Substitutions in a nanobody designed against ribosomal protein bS20

The target is small ribosomal subunit protein bS20 from an Opitutae bacterium.

Target sequence: MANSKSALKNARKTRARTLRNRHVKSRLKTLERQFQTCLEGKDEEAARKASAIFISALDRAAKSSIIHENKAARKKSACAKKLAAGAKTPSKSSQDKAPEETPEVTEES

Starting nanobody, numbered sequentially rather than by an antibody scheme: QVQLVETGGGLVQPGGSLRLSCTASGFTFSDYDMTWYRQAPGKQRELVAVISPDGGDANYTDSVRGRFTISRDNTKNMVYLQMNSLKPEDTAVYYCNVLFYDSWGQGTQVTVSS

This is the structural model for those sequences.
């Protein structure tokens, strides 16, 4: 059992952060899902709005040390790439369209 | 400058209910998670409930789960705490706040006694 005051103090700090951290992490998952849904629905304006909300929440979570800065950076980069992929296929489905226009690809590869 | 004004406290018998309200100003309310804390006499302030900006995610400390419900109305810049099945140990001053802010109003007193 934790017998030191240092160990007891750390356990109390952990419990005090559990509700906050759980809430923020759950919200990040919800926002990421909403962004992905907007991308799959091909509504570019909704996807940009959803990504801005998600990115802001990632920054706040990293600033508060709930997630690591590297995790926030990876998620933000993934958002930018997904939005850029949608921009390369304007007014069309975002599914695999850009590279498929190569000349007569017999590559069902 | 963030301003938060809590209302709705009072004296109630055990098993009773109260609804607390908080009016917020000085910031873009719909962008922020909102919280309720409480501070009983001689104790430190504790986080009781938290709600996401769109109201879709809410979380509670174990001692109030199932009895308290946090909600918000972004058109009125208000956050609420519905408190049911109140117990004497719920007696405290209740405060609303923005998550991660450390600026407090006067709060509203809730007293649960026979």
């Amino acid at each position: 059992m934790a017998n030191s005051k240092s160990a007891l103090k750390n356990a109390r700090k952990t419990r005090a952060r559990t509700l906050r951290n759980r809430h923020v992490k759950s919200r990040l998952k919800t926002l990421e899902r909403q962004f992905q849904t907007c991308l799959e629905g091909k509504d570019e304006e909704a996807a940009r709005k959803a990504s801005a909300i998600f990115i802001s929440a990632l920054d706040r979570a990293a600033k508060s040390s709930i997630i690591h800065e590297n995790k926030a950076a990876r998620k933000k980069s993934a958002c930018a790439k997904k939005l850029a992929a949608g921009a390369k296929t304007p007014s069309k489905s975002s599914q695999d369209k850009a590279p498929e226009e190569t000349p007569e690809v017999t590559e069902e590869s | 400058q963030v301003q938060l004004v809590e209302t709705g406290g009072g004296l109630v018998q055990p098993g009773g209910s109260l609804r607390l309200s908080c009016t917020a100003s000085g910031f873009t309310f719909s962008d922020y998670d909102m919280t309720w804390y409480r501070q009983a006499p001689g104790k430190q302030r504790e986080l009781v409930a938290v709600i996401s900006p769109d109201g879709g995610d809410a979380n509670y400390t174990d001692s109030v789960r199932g009895r308290f419900t946090i909600s918000r109305d972004n058109t009125k810049n208000m956050v609420y705490l519905q408190m049911n099945s109140l117990k004497p140990e719920d007696t405290a001053v209740y405060y609303c706040n923005v998550l991660f802010y450390d600026s407090w109003g006067q709060g509203t007193q809730v007293t649960v006694s026979s």

All structures and outcomes here come from computation, not from experimental measurement.

1. Our model suggests that Y32->E/V50->I enhances recognition of the target relative to the starting nanobody. In CDR1, Y32 only grazes target R60, whereas E32 forms a salt bridge with it. In CDR2, V50 rests against target H23, and the longer isoleucine also reaches target L19 and R20. Either change could account for the gain, and both are carried forward in the current lead.

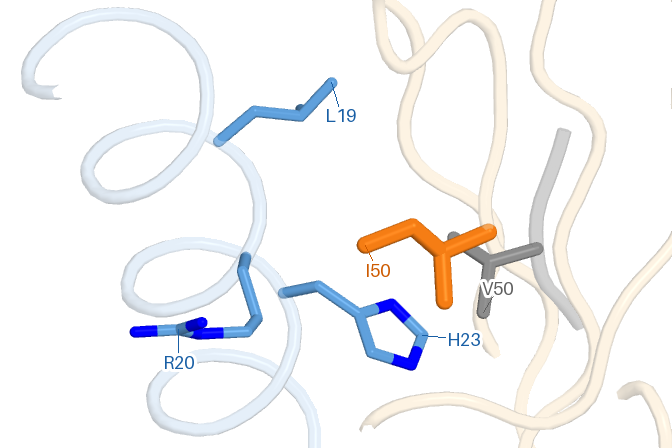
V50->I beside target L19, R20 and H23, with the old side chain in gray, the new one in orange and target residues in blue. Throughout, dashed lines are the polar contacts of just the one model drawn; only those that persist from model to model count as bonds in the text.

2. In the D33->Y/D57->S variant, the binder's predicted hold on the target is much weaker. In the current lead, D33 in CDR1 hydrogen-bonds to target H23, and D57 in CDR2 to target T30. The variant cannot be placed reliably. Removing these carboxylates from a basic surface may be costly, but the substitutions cannot be judged separately.

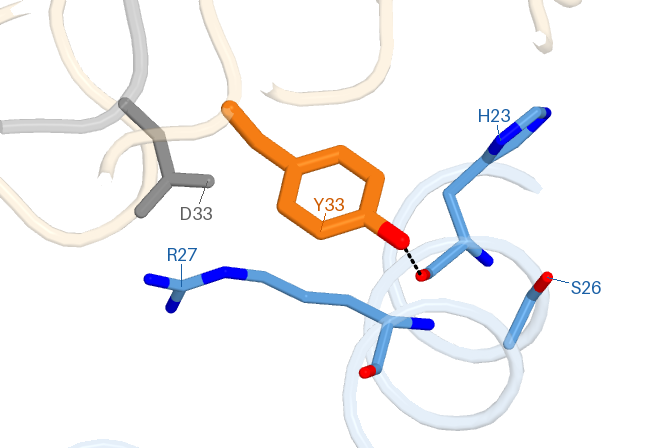
D33->Y beside target H23, S26 and R27.

3. F100->L, applied to the current lead, is expected to yield a much looser binder. F100 in CDR3 lies against target R20, S64 and I66, while the leucine variant has no dependable pose. Leucine is also hydrophobic, so the size or flat shape of the ring probably matters here.

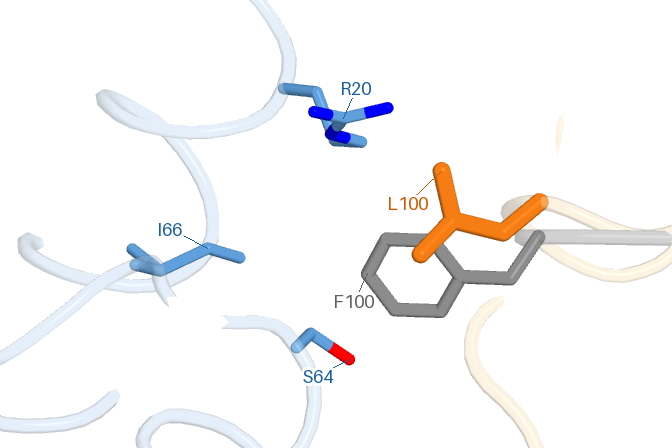
F100->L laid onto the earlier design's pose, with target R20, S64 and I66.

4. For E32->D/F100->T, the computed call is worse, and the binding arrangement is uncertain. Aspartate keeps the charge that pairs E32 with target R60 but has less reach. Threonine lacks the ring that meets target R20, S64 and I66. Either shortening could be responsible.

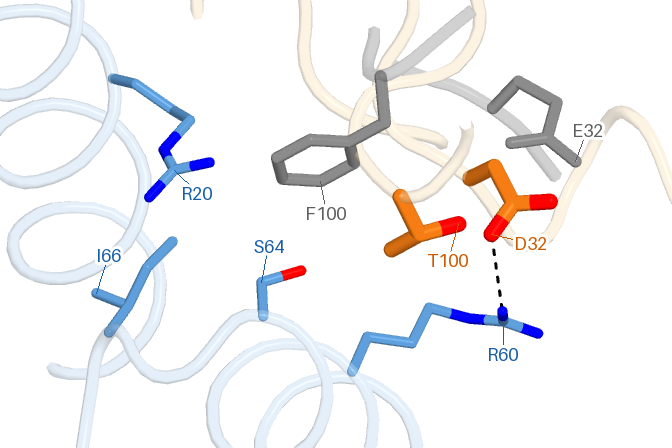
E32->D/F100->T with target R20, R60, S64 and I66.

5. The predicted binding outlook for I50->F is strongly negative. I50 fits against L19, R20 and H23 on a target helix, and the phenylalanine variant finds no well-defined position. A rigid ring may be too bulky for the space beside that helix.

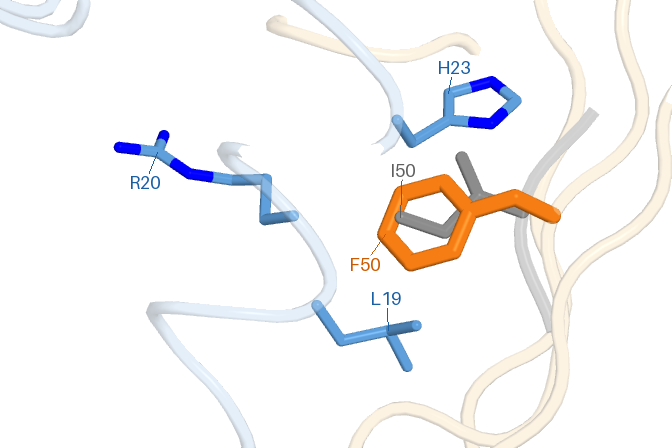
I50->F beside target L19, R20 and H23.

6. Our model suggests that I51->Y hinders recognition of the target. This CDR2 position makes only marginal contact with target H23 before and after the substitution, so the contacts do not explain the loss. Design 1 remains the current lead.

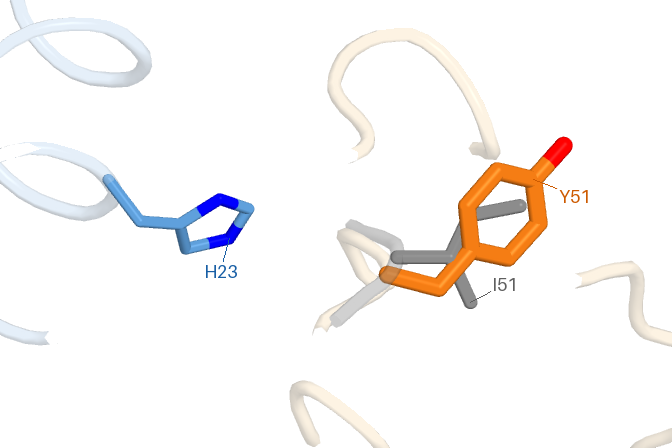
I51->Y near target H23.

7. In the F100->Y variant, the modelled hold on the target is stronger. The ring exchanges its contacts with target R20, S64 and I66 for packing against target R60. Tyrosine keeps the aromatic surface and adds a hydroxyl, which may suit this polar neighborhood. The gain comes even though framework K43 now approaches the similarly charged target R12. This design becomes the current lead.

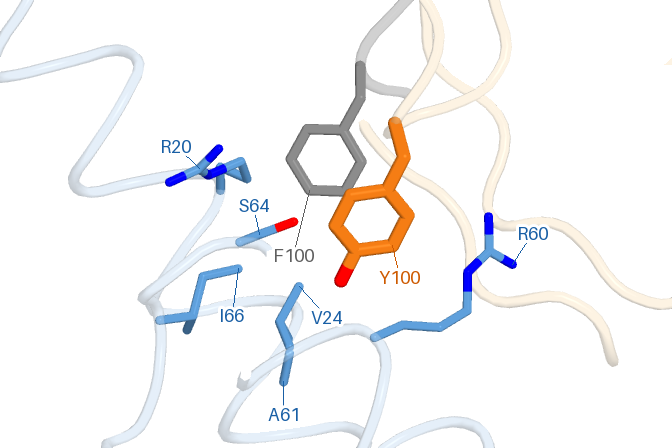
F100->Y among target R20, V24, R60, A61, S64 and I66.

8. Y100->G is predicted to yield a far looser binder than the current lead. Glycine gives up the packing against target R60 and makes no lasting contact of its own. Elsewhere, binder D33 loses a salt bridge to target R27, which now lies against binder D57. The ring may therefore help seat the nanobody as well as supply a local contact.

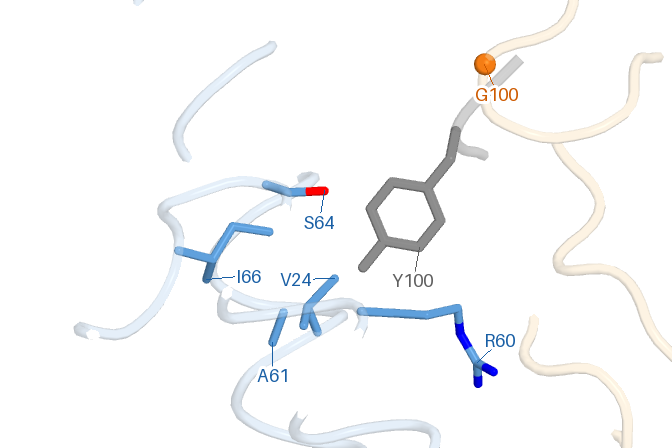
Y100->G among target V24, R60, A61, S64 and I66.

9. For E32->Y, the computed call is much worse. Restoring the starting tyrosine removes the salt bridge to target R60, and no reliable complex emerges. Because position 32 changes alone, the result suggests that glutamate contributes to the gain in design 1.

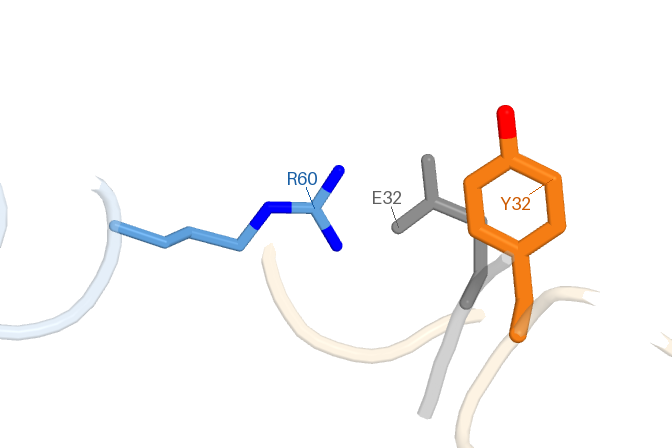
E32->Y beside target R60.

10. The modelled binding outlook for I50->Q is sharply negative. The isoleucine's packing against target L19, R20 and H23 gives way to an unresolved pose. A polar amide is probably a poor partner for the leucine and the aliphatic stem of the arginine in this patch.

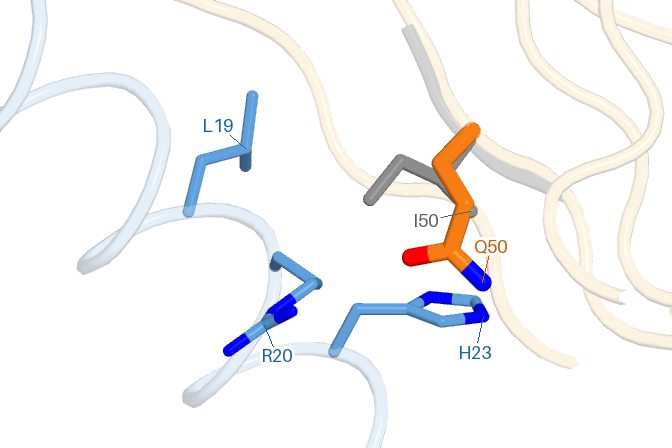
I50->Q laid onto the earlier design's pose, with target L19, R20 and H23.

11. Our model suggests that E32->Q greatly hinders recognition of the target. The salt bridge to target R60 disappears, and Q32 keeps no consistent contact with the target. Glutamine is close to glutamate in size and shape, which points to negative charge as the property that matters.

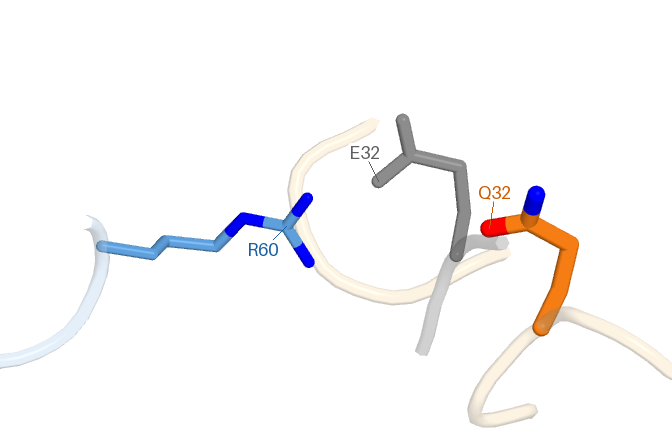
E32->Q beside target R60.

12. In the I50->E variant, the predicted hold on the target is far weaker. Where I50 sits against target L19, R20 and H23, the glutamate variant cannot be positioned with confidence. A nearby arginine seems insufficient to favor an acid, perhaps because the charge would be partly buried at a site suited to nonpolar packing.

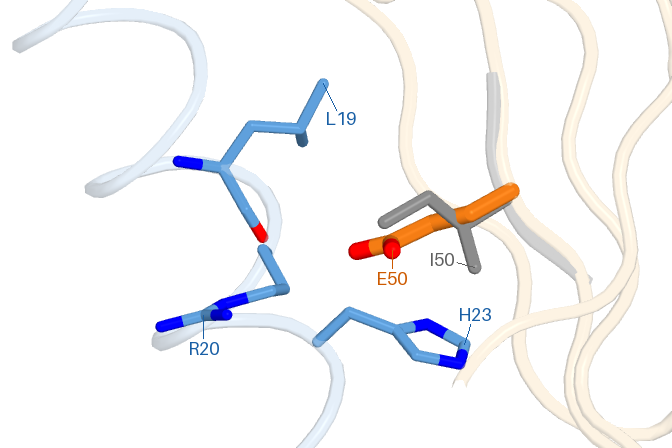
I50->E laid onto the earlier design's pose, with target L19, R20 and H23.

13. D57->L, applied to the current lead, is expected to yield a tighter binder. This CDR2 position trades a hydrogen bond to target T30 for packing against target H23, S26 and R27. Those residues are polar, but covering their carbon surfaces with leucine may be worth more than the lost bond. L57 joins E32, I50 and Y100 in the current lead.

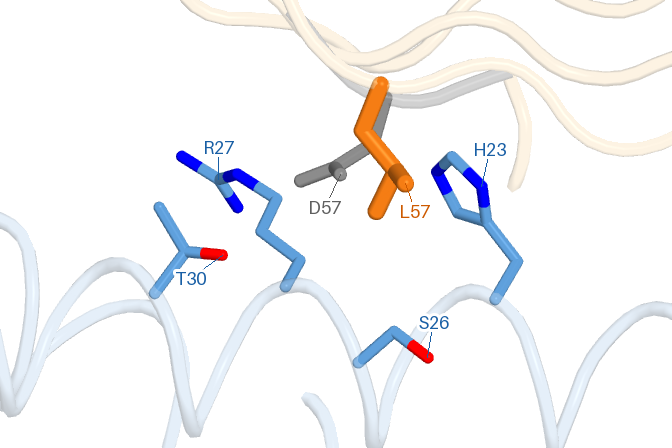
D57->L beside target H23, S26, R27 and T30.

14. For D33->N/P53->A, the computed call is far worse. In the current lead, D33 hydrogen-bonds to target H23 and forms a salt bridge with target R27, against which P53 in CDR2 also rests. The variant has no trustworthy pose. Asparagine removes the charge and alanine removes a ring that may stiffen the loop, so either could disturb the contact with that arginine.

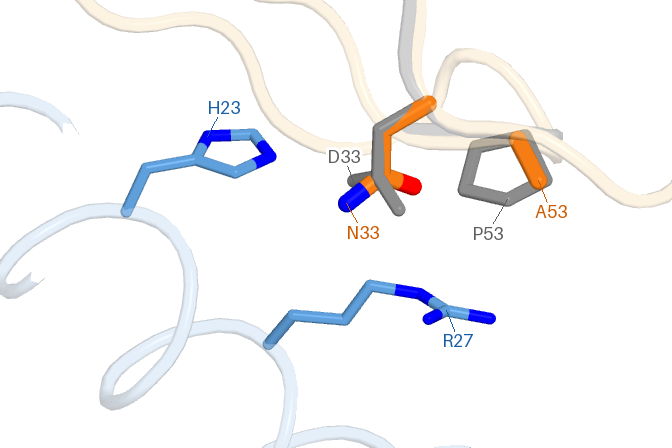
D33->N/P53->A laid onto the earlier design's pose, with target H23 and R27.

15. The predicted binding outlook for I50->W is strongly negative. No clear arrangement replaces the isoleucine's fit against target L19, R20 and H23. Together with the phenylalanine result, this suggests that the site has too little room for an aromatic side chain.

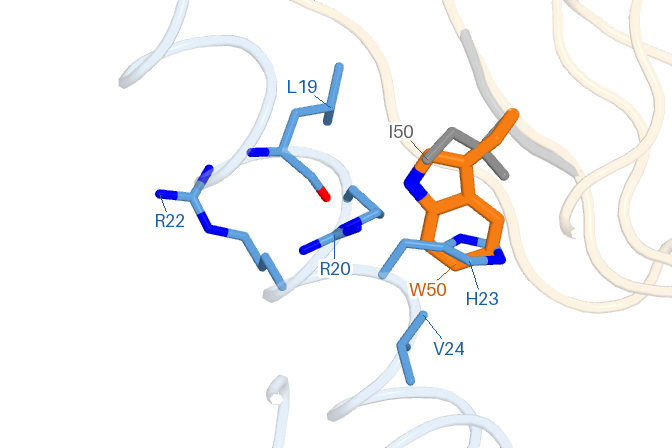
I50->W laid onto the earlier design's pose, with target L19, R20, R22, H23 and V24.

16. Our model suggests that D33->W/Y100->D severely hinders recognition of the target. The binder loses both the carboxylate that engages target H23 and R27 and the ring that, in the current lead, meets target R60 and S64. Its placement becomes uncertain. The result agrees with earlier losses involving these positions but does not show how much each substitution costs.

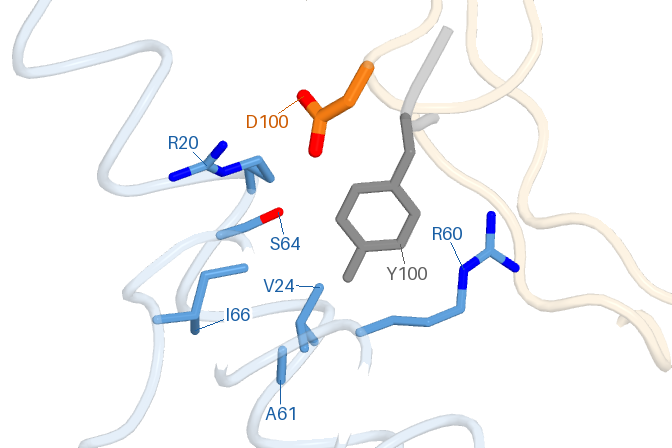
Y100->D laid onto the earlier design's pose, with target R20, V24, R60, A61, S64 and I66.

17. In the D31->L variant, the modelled hold on the target is essentially unchanged. Both side chains at this CDR1 position only brush target R60. Unlike its neighbor E32, D31 appears too peripheral for its charge to matter much. The current lead keeps the aspartate.

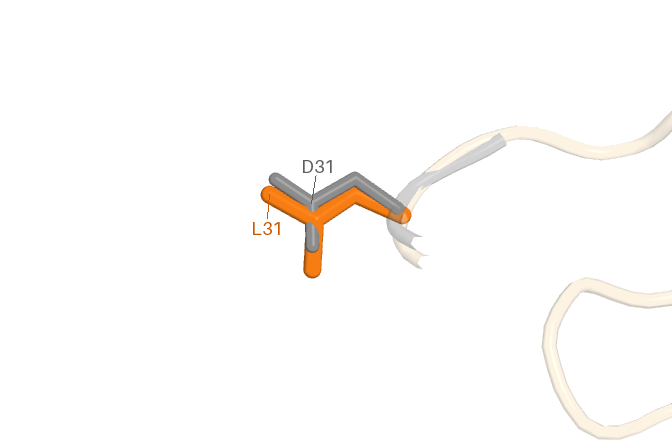
D31->L, with no target residue close enough to be drawn.

18. I50->V is predicted to yield a binder roughly equivalent to the current lead. Valine retains the packing against target L19 and H23 but no longer reaches target R20. That extra contact seems dispensable here, which further supports E32 as the main source of the gain in design 1. I50 is retained.

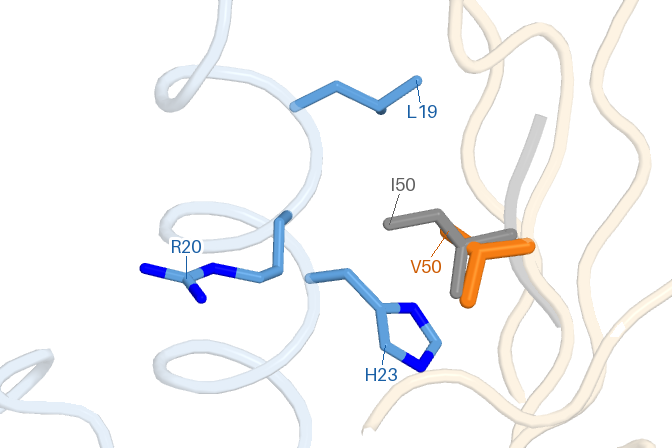
I50->V beside target L19, R20 and H23.

19. For N59->D, the computed call is better. N59 in CDR2 touches and hydrogen-bonds to target H23, whereas D59 lies against target L19 and forms a salt bridge with target R22. Framework L47 gains contact with target A16, and binder L57 loses contact with target H23. The new charge pair plausibly outweighs the losses, and it may ease repulsion between target R22 and framework R65. The substitution is carried forward.

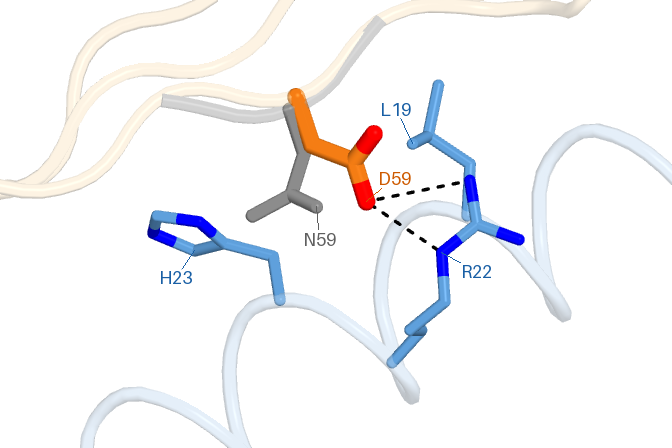
N59->D beside target L19, R22 and H23.

Design 19 is the best overall and carries Y32->E/V50->I/D57->L/N59->D/F100->Y. It is predicted to bind far better than the starting nanobody, and its interface is modelled with confidence.

Final sequence: QVQLVETGGGLVQPGGSLRLSCTASGFTFSDEDMTWYRQAPGKQRELVAIISPDGGLADYTDSVRGRFTISRDNTKNMVYLQMNSLKPEDTAVYYCNVLYYDSWGQGTQVTVSS

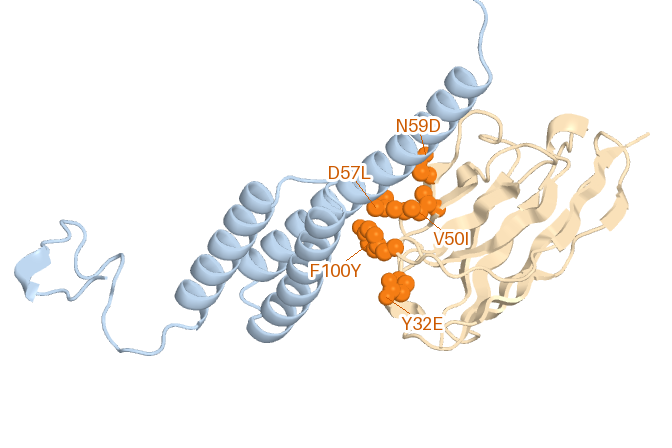
The whole final complex, with the target in pale blue, the binder in pale orange and side chains that differ from the start as orange spheres.

Against this basic, largely helical surface, the predictions favor acidic side chains placed to meet particular arginines. Binder E32 pairs with target R60, binder D59 with target R22, and binder D33 with target R27 while also hydrogen-bonding to target H23. Single substitutions support the charges at 32 and 59. The case for D33 is less direct, because it changes only alongside other positions.

The predictions also favor packing around these charge pairs. Binder position 50 suits a compact aliphatic residue, isoleucine or valine, against target L19 and H23. Position 57 does better with leucine than aspartate against target S26 and R27. Position 100 calls for an aromatic ring, with tyrosine against target R60 and S64 the best of those tried. Binder Q44, L47, P53 and L99 also contact the target, but none is tested alone.

The predictions disfavor neutralizing binder position 32, putting aromatic, polar or acidic residues at 50, removing the ring at 100, and introducing tyrosine at 51. Negative charge is expected to help where it can form a well-placed salt bridge, but it should not displace the side chains that pack against the target's helices.